The target is 2-amino-4-hydroxy-6-hydroxymethyldihydropteridine diphosphokinase from a Gammaproteobacteria bacterium: MIPVYVSIGSNVDPEYNVCRAARLLRETFGEVRFSPVYRNPAVGFEGEDFLNLAAAFDSALPVESLLARLRAIEDRCGRRRGRARFAPRTLDLDLLLYGDAVLARDGLVLPRPEILEHAFVLRPLAELAPELTHPVAQRPLRVLWQEFAGRRGEMRPVRLACLEP

The starting design is a 69-residue minibinder with three helices: MDLDEFIKELAYSFAGVPPPSPKWLELAFKELGLDKKEIEEAMEKFKEIYKKAKKELKEELKKEEEEEQ

Co-folded model of the target and the binder:
Amino acid sequence: MIPVYVSIGSNVDPEYNVCRAARLLRETFGEVRFSPVYRNPAVGFEGEDFLNLAAAFDSALPVESLLARLRAIEDRCGRRRGRARFAPRTLDLDLLLYGDAVLARDGLVLPRPEILEHAFVLRPLAELAPELTHPVAQRPLRVLWQEFAGRRGEMRPVRLACLEP
Amino acid sequence: MDLDEFIKELAYSFAGVPPPSPKWLELAFKELGLDKKEIEEAMEKFKEIYKKAKKELKEELKKEEEEEQ
């Protein structure tokens, strides 16, 4: 079993789509832990605020099979396919960590660089796994989050009943 | 994983978005076992391949737009 961490984001009916994603993740992977949920403004483009959180579970799947399952959940949540490759999505599920793997292949990059670059990725992840050593930075996520002071932006906690055990 | 393949896959994965920071790249290459000189060479190679990947993506988008007309 390998510890897996996923980022969840939505800015289209976000409470509904996050709850739907949570149900599908539990159906697919069994026991899933969820971080607190945060609402934050859409940076770099106009739109609804995002809901962001992290999920953690253990899996025996090879990483390629895991990615296929995550993509299937995105597709079931009404992922829109426009003619432009930047068409909006109702739900983003991004694989952040697959054990301590450091790799890049076939469009997969682990650990995701965004963990160290965006508060809306790092904060929920650090709350799920504060003592986890980041495979590239080689430091606990709690410490990495503490060092984000001054870069944290506006994130407001949101409570979603569907994420409670 | 082969270093050249890692650099290529990384560069193409980020062709449509801002690339990983220089600091992240240094740390990742260090974790893969590269020394200081090897890291400098790998980062330069990444820059070259990333530039090529961005050009290829731009041409793909132009081609898709023409096919829609």

The site on the target includes strand residues L103, A104, R105, L108 and V109 and helical residues P113, E114, L116 and E117. Loops contribute R83, R85, F86, V102, D106, G107, P111, R112 and the stretch from P135 to Q138.

All structures and binding effects described here are computed predictions, not measurements. Each mutant is made from and compared with the template, meaning the best design so far. At first this is the starting design, which the model cannot place reliably on the target.

What happens when the binder receives A28E in helix 2 and L57W in helix 3?

Result: The mutant ranks lower. It adds a negative charge and a bulky ring, but with no dependable pose before or after, contacts cannot explain the drop.

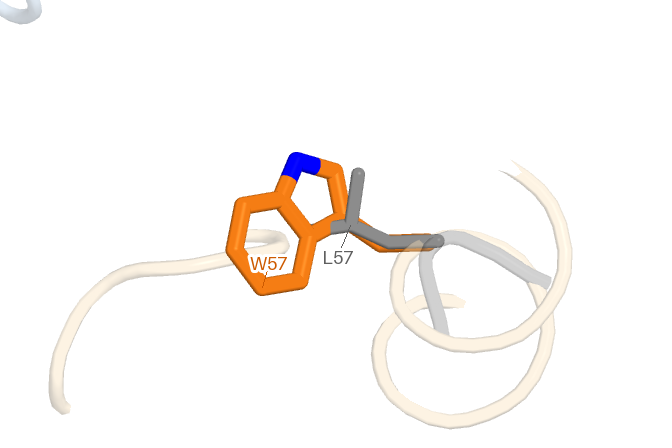
L57W is shown with no target residue near enough to draw; in close-ups, the old side chain is gray, the new one orange and target residues blue. Each close-up shows one of several predicted models, with close polar atoms joined by dashes; the text goes by what most predictions agree on, which may be fewer bonds.

How does the binder fare with M1W at its N-terminus and L27F in helix 2?

Result: The calculation disfavors the pair. Both edits replace flexible hydrophobic side chains with aromatic rings, and the binder's placement remains uncertain.

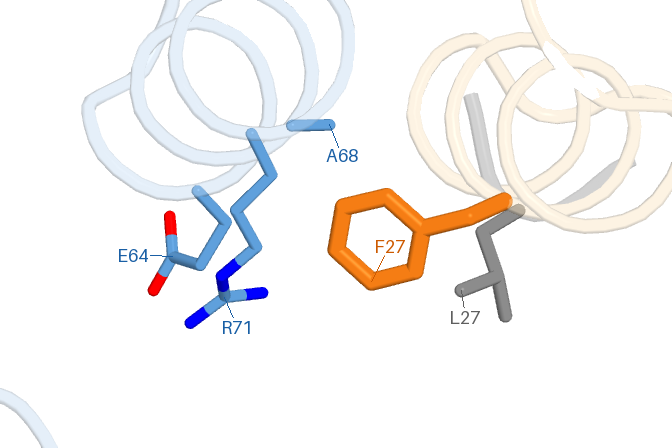
L27F is shown with target E64, A68 and R71.

What is the effect of combining F6Y in helix 1 with L27V?

Result: This mutant ranks worse. Binder position 6 gains a hydroxyl and position 27 becomes shorter and beta-branched, but no reliable interface emerges, and neither edit can be singled out.

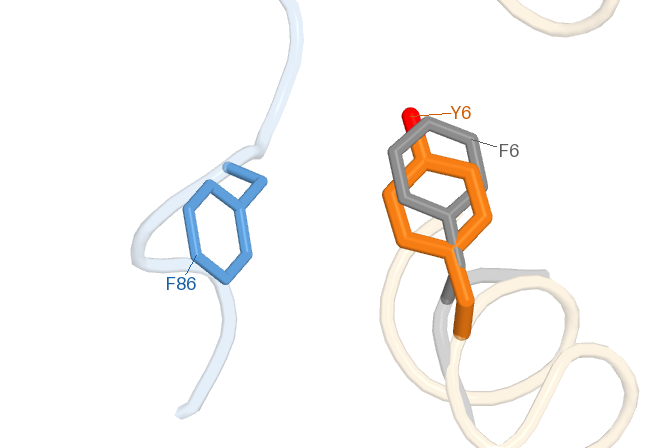
F6Y is shown with target F86.

How do two helix 1 edits, F6M and S13A, compare with the template?

Result: By the model, the mutant is less likely to bind. The binder gives up an aromatic ring and a hydroxyl, and still has no settled position from which to read a cause.

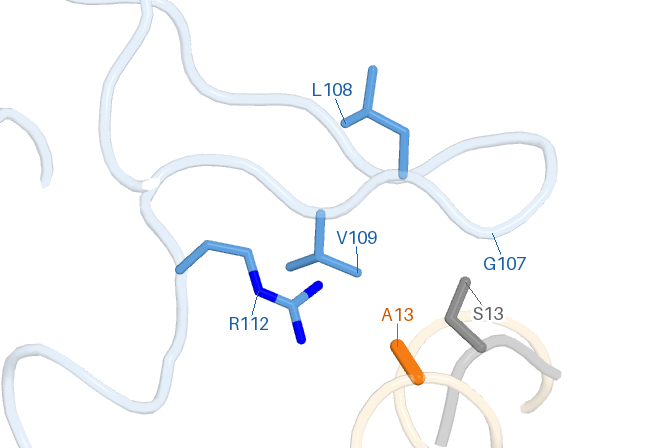
S13A is shown with target G107, L108, V109 and R112.

What does W24F do in helix 2?

Result: It ranks lower. Phenylalanine keeps the position aromatic but is smaller and lacks tryptophan's hydrogen-bond donor. The poses are too uncertain to show which difference matters.

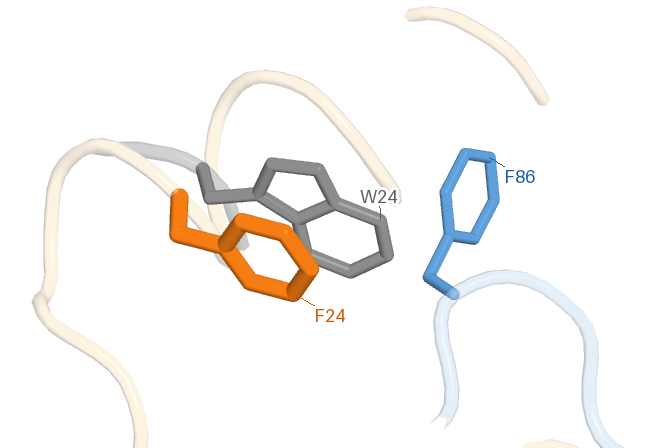
W24F is shown with target F86.

How does the binder respond to A28I?

Result: The edit is disfavored by the calculation. Beta-branched isoleucine generally suits a helix less well than alanine, which may contribute, though there are no trustworthy contacts to examine.

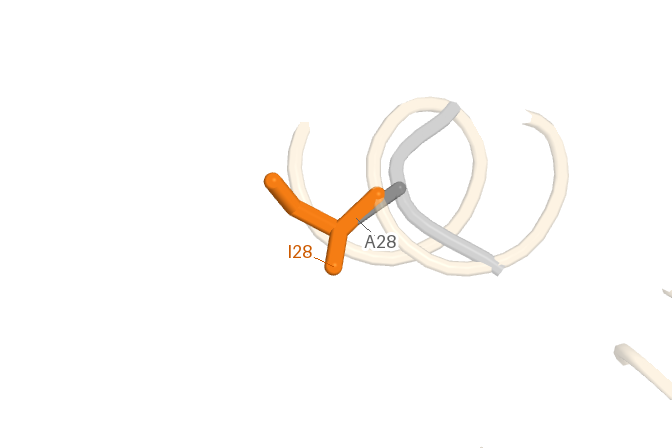
A28I is shown with no target residue near enough to draw.

What follows from E31D in helix 2?

Result: The mutant ranks worse. Aspartate holds the same negative charge on a shorter side chain, and the binding mode stays unresolved. The starting design is still the template.

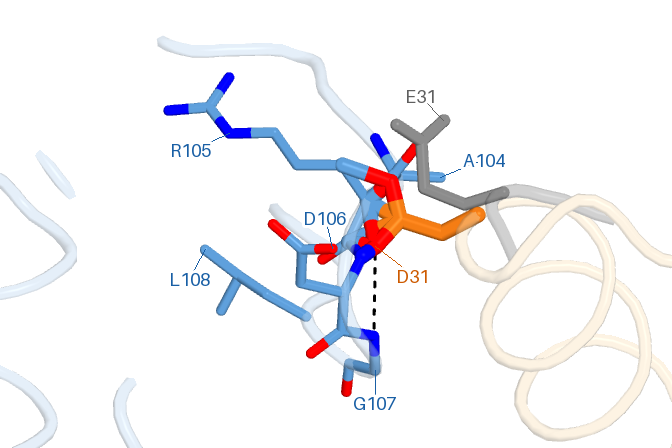
E31D is shown with target A104, R105, D106, G107 and L108.

What happens with F14R in helix 1?

Result: The mutant is more likely to bind, by the model, and becomes the template. The binder now has a well-defined pose, with R14 lying against target V109 and P113 and forming a salt bridge to target E114. Arginine probably fits because its hydrocarbon stem can cover nonpolar surface while its tip pairs with the acid, something phenylalanine cannot do. The gain comes despite the like charge of target R112 nearby.

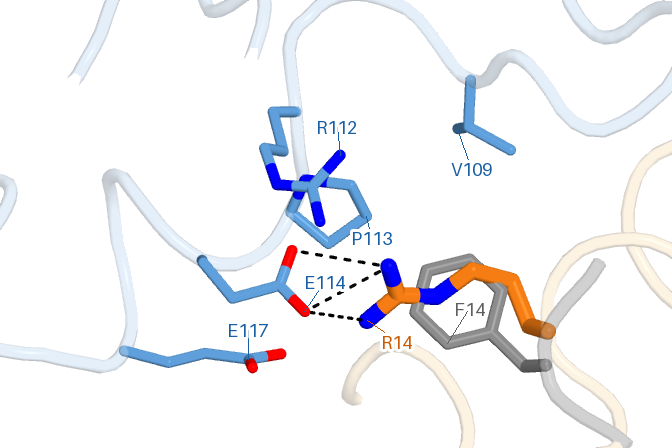
F14R is shown with target V109, R112, P113, E114 and E117.

How does P19Q, in the loop between the binder's first two helices, fare?

Result: It ranks far lower, and the defined pose is lost. Binder P19 only grazes target E117, so direct contact hardly explains so large a drop. Proline's rigidity may instead hold the loop in a shape that positions the helices.

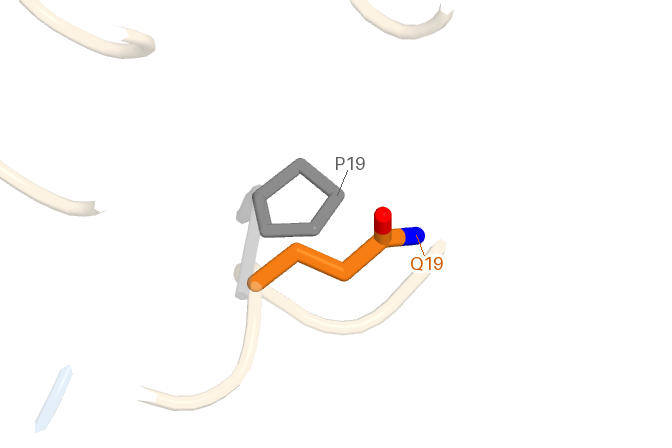
P19Q is shown with no target residue near enough to draw.

What is the effect of F6K?

Result: The calculation strongly disfavors it. In the template, binder F6 rests on target L103 and A104, whereas the lysine mutant cannot be placed with confidence. A charged side chain is probably a poor substitute for a ring on this nonpolar strand surface.

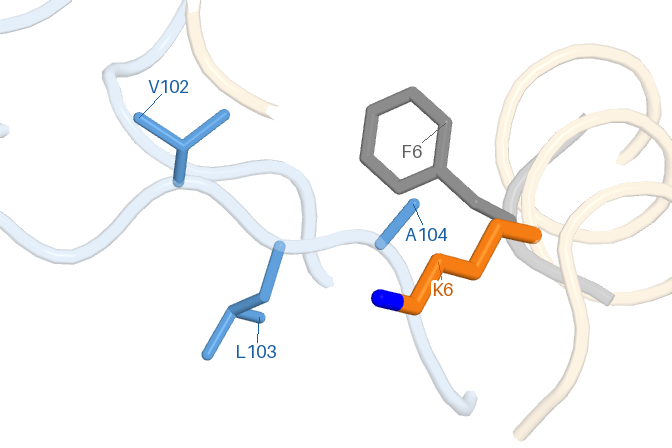
F6K is shown with target V102, L103 and A104.

How does R14V compare with the template?

Result: It ranks far worse. Binder R14 touches target V109 and P113 and pairs with E114, while valine leaves no reliable pose. Since both phenylalanine and valine trail arginine, hydrophobicity alone seems insufficient here, and reach and positive charge probably matter.

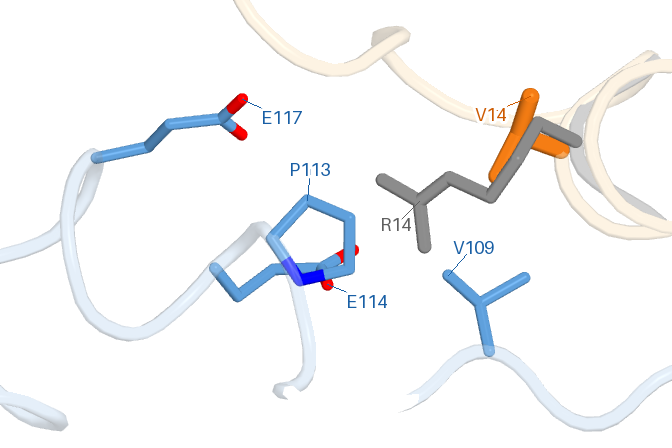
R14V is shown with target V109, P113, E114 and E117.

What happens when L10W and L27M are made together?

Result: By the model, the mutant is far less likely to bind. In the template, binder L10 sits against target V109, and binder L27 against target V136 and A137; after the edits, the placement is uncertain. Tryptophan may crowd the strand, or methionine may fit the loop less snugly, but their effects cannot be separated.

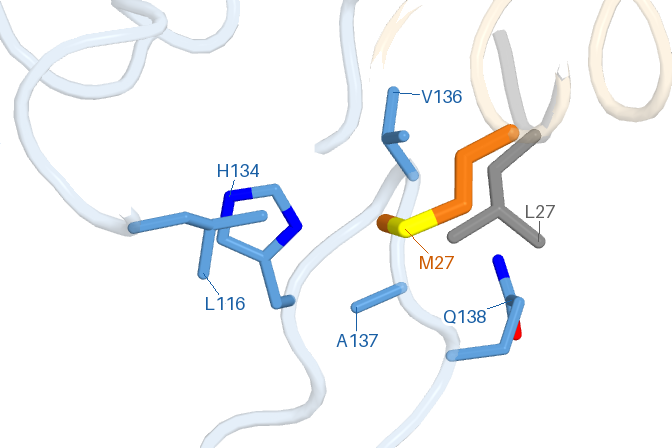
L27M is shown with target L116, H134, V136, A137 and Q138.

What does the charge reversal E31R do?

Result: The mutant ranks far higher and becomes the template, carrying F14R with it. Binder E31 touches and hydrogen-bonds to target Q138. R31 still lies against Q138 but makes its hydrogen bond to the backbone of target P135. Arginine can donate to a backbone carbonyl, as glutamate and aspartate cannot, and this plausibly anchors helix 2 to the target loop.

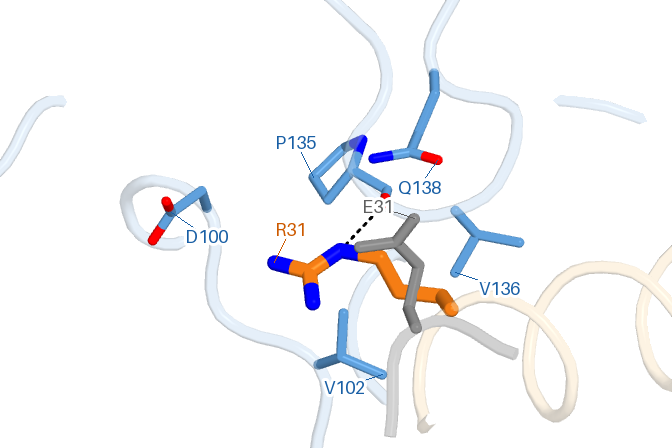
E31R is shown with target D100, V102, P135, V136 and Q138.

How does the binder respond to L27H?

Result: It ranks far lower. Leucine contacts target V136 and A137, while histidine keeps only V136. Binder W24 also changes partners, losing target L116 and gaining V136. A polar ring seems ill suited to this nonpolar patch and may disturb the packing beside it.

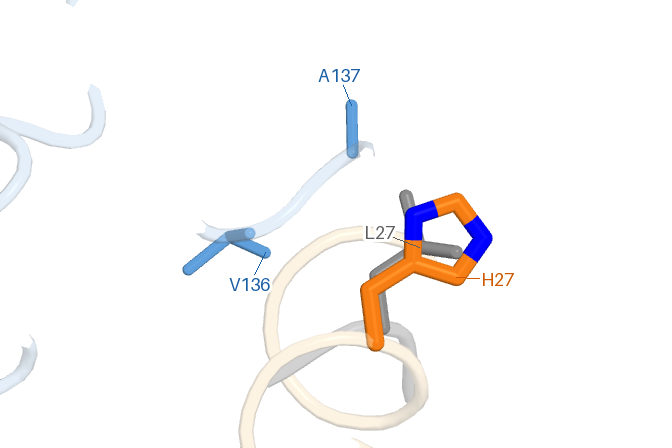
L27H is shown with target V136 and A137.

What comes of pairing A28L with L57Y?

Result: The pair is favored by the calculation, and both edits join the template. Binder position 28 touches target V136 before and after, while position 57 has no lasting target contact in either form. Target V136 also gains contact with binder R31 and loses it with binder L27. Leucine at 28 may fill the space beside V136 better than alanine, but neither edit is tested alone. The earlier A28I, made on a different template, cautions that added hydrophobic bulk is not always enough.

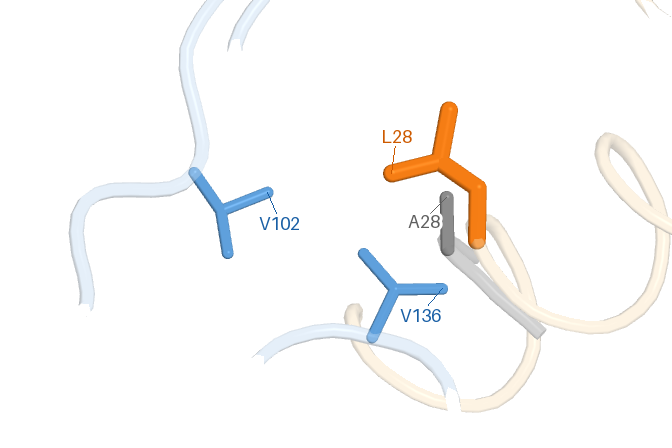
A28L is shown with target V102 and V136.

How does the binder fare with F6V and, near the end of helix 3, E68Q?

Result: The mutant ranks worse. Valine loses the contacts that F6 makes with target L103 and A104, and neutral glutamine loses the salt bridge from E68 to target R83. Elsewhere, binder S21 gains a hydrogen bond to target E117, while binder R31 parts from target V136. Shorter reach at 6, lost charge at 68 or both could account for the decline.

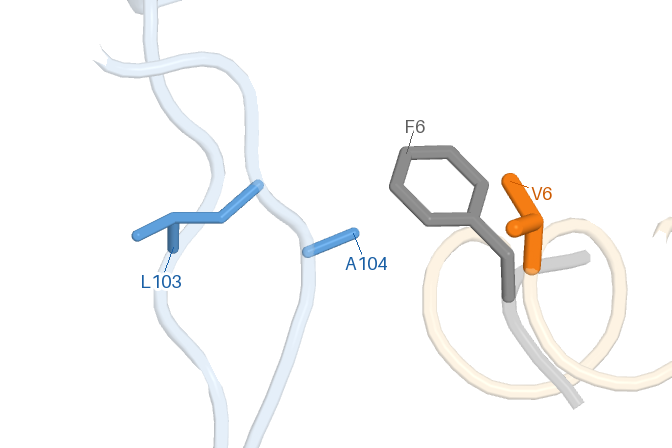
F6V is shown with target L103 and A104.

What is the effect of E64A in helix 3?

Result: The ranking is about the same, so the template stays. Binder E64 forms a salt bridge with target R85, and alanine makes no persistent contact in its place. That ion pair appears to add little, as is common when charges are exposed to water.

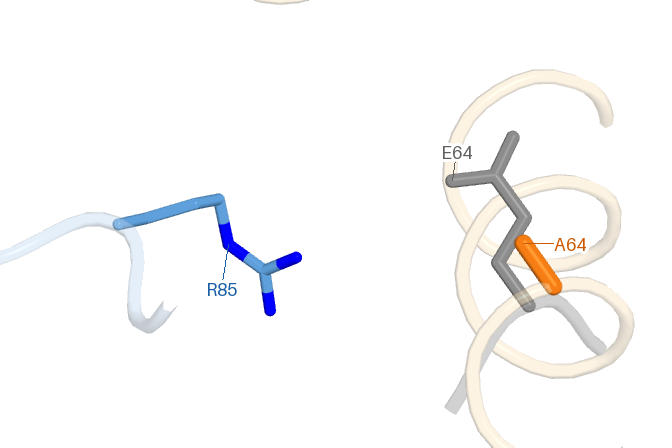
E64A is shown with target R85.

What happens with E65L?

Result: By the model, the mutant is about as likely to bind as the template, and the edit is not kept. Glutamate and leucine both lie against target F86, and binder L61 now touches that ring too. The more hydrophobic surroundings bring no clear predicted benefit, for reasons the contacts do not reveal.

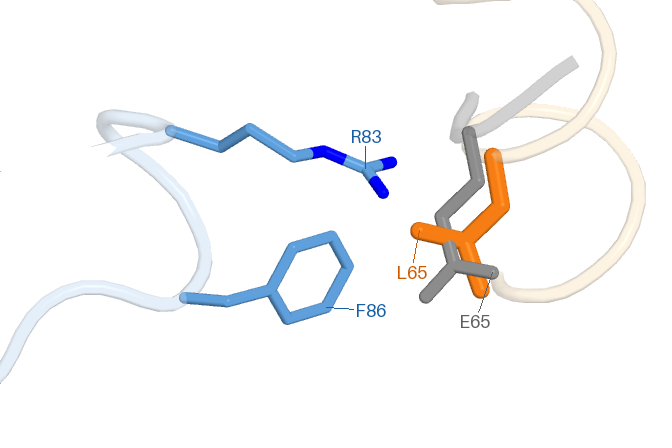
E65L is shown with target R83 and F86.

How does L61V compare with the template?

Result: The calculation neither favors nor disfavors it appreciably, and the template is unchanged. Binder L61 only brushes target R85, whereas valine rests against target F86. As with E65L, extra nonpolar contact with this ring seems to count for little.

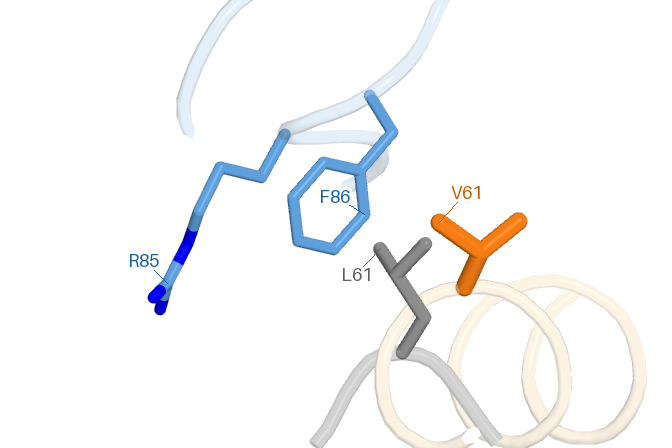
L61V is shown with target R85 and F86.

The best design overall carries F14R, A28L, E31R and L57Y, ranks far higher than the start and has a confidently predicted interface: MDLDEFIKELAYSRAGVPPPSPKWLELLFKRLGLDKKEIEEAMEKFKEIYKKAKKEYKEELKKEEEEEQ

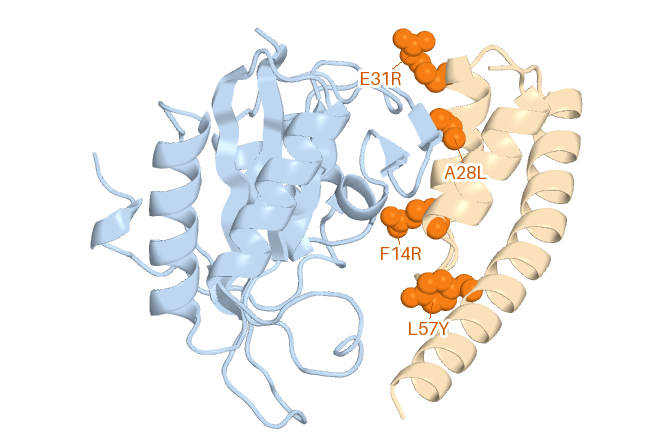
The final complex is shown with the target in pale blue, the binder in pale orange and the side chains that differ from the start as orange spheres.

Against this target, the predictions favor a hydrophobic face on helices 1 and 2, supported by two arginines. Binder R14 covers target V109 and P113 while pairing with E114, and binder R31 reaches the backbone of target P135 while lying against V136 and Q138. Each is backed by a single-edit comparison.

On the hydrophobic face, the model favors binder F6 against target L103 and A104, binder L10 against target A104 and V109, and binder W24 against target V109, P113 and L116. Binder L28 meets target V136, although its benefit is seen only together with L57Y. Leucine remains the preferred residue at binder position 27, despite having no steady contact in the final model, as does proline at 19. Binder E9 and S13 hydrogen-bond to the target backbone at D106 and G107, binder P20 rests on target P113, and the backbone of binder S21 bonds to target E117, but none of these is tested alone.

The predictions argue against a charge at binder position 6, a purely hydrophobic residue at 14, a more flexible residue at 19, a polar ring at 27 and an acid at 31. Helix 3 reaches target R83, R85 and F86, yet the single edits at binder positions 61, 64 and 65 scarcely move the ranking, so predicted binding appears to rest mainly on the first two helices and the loop between them.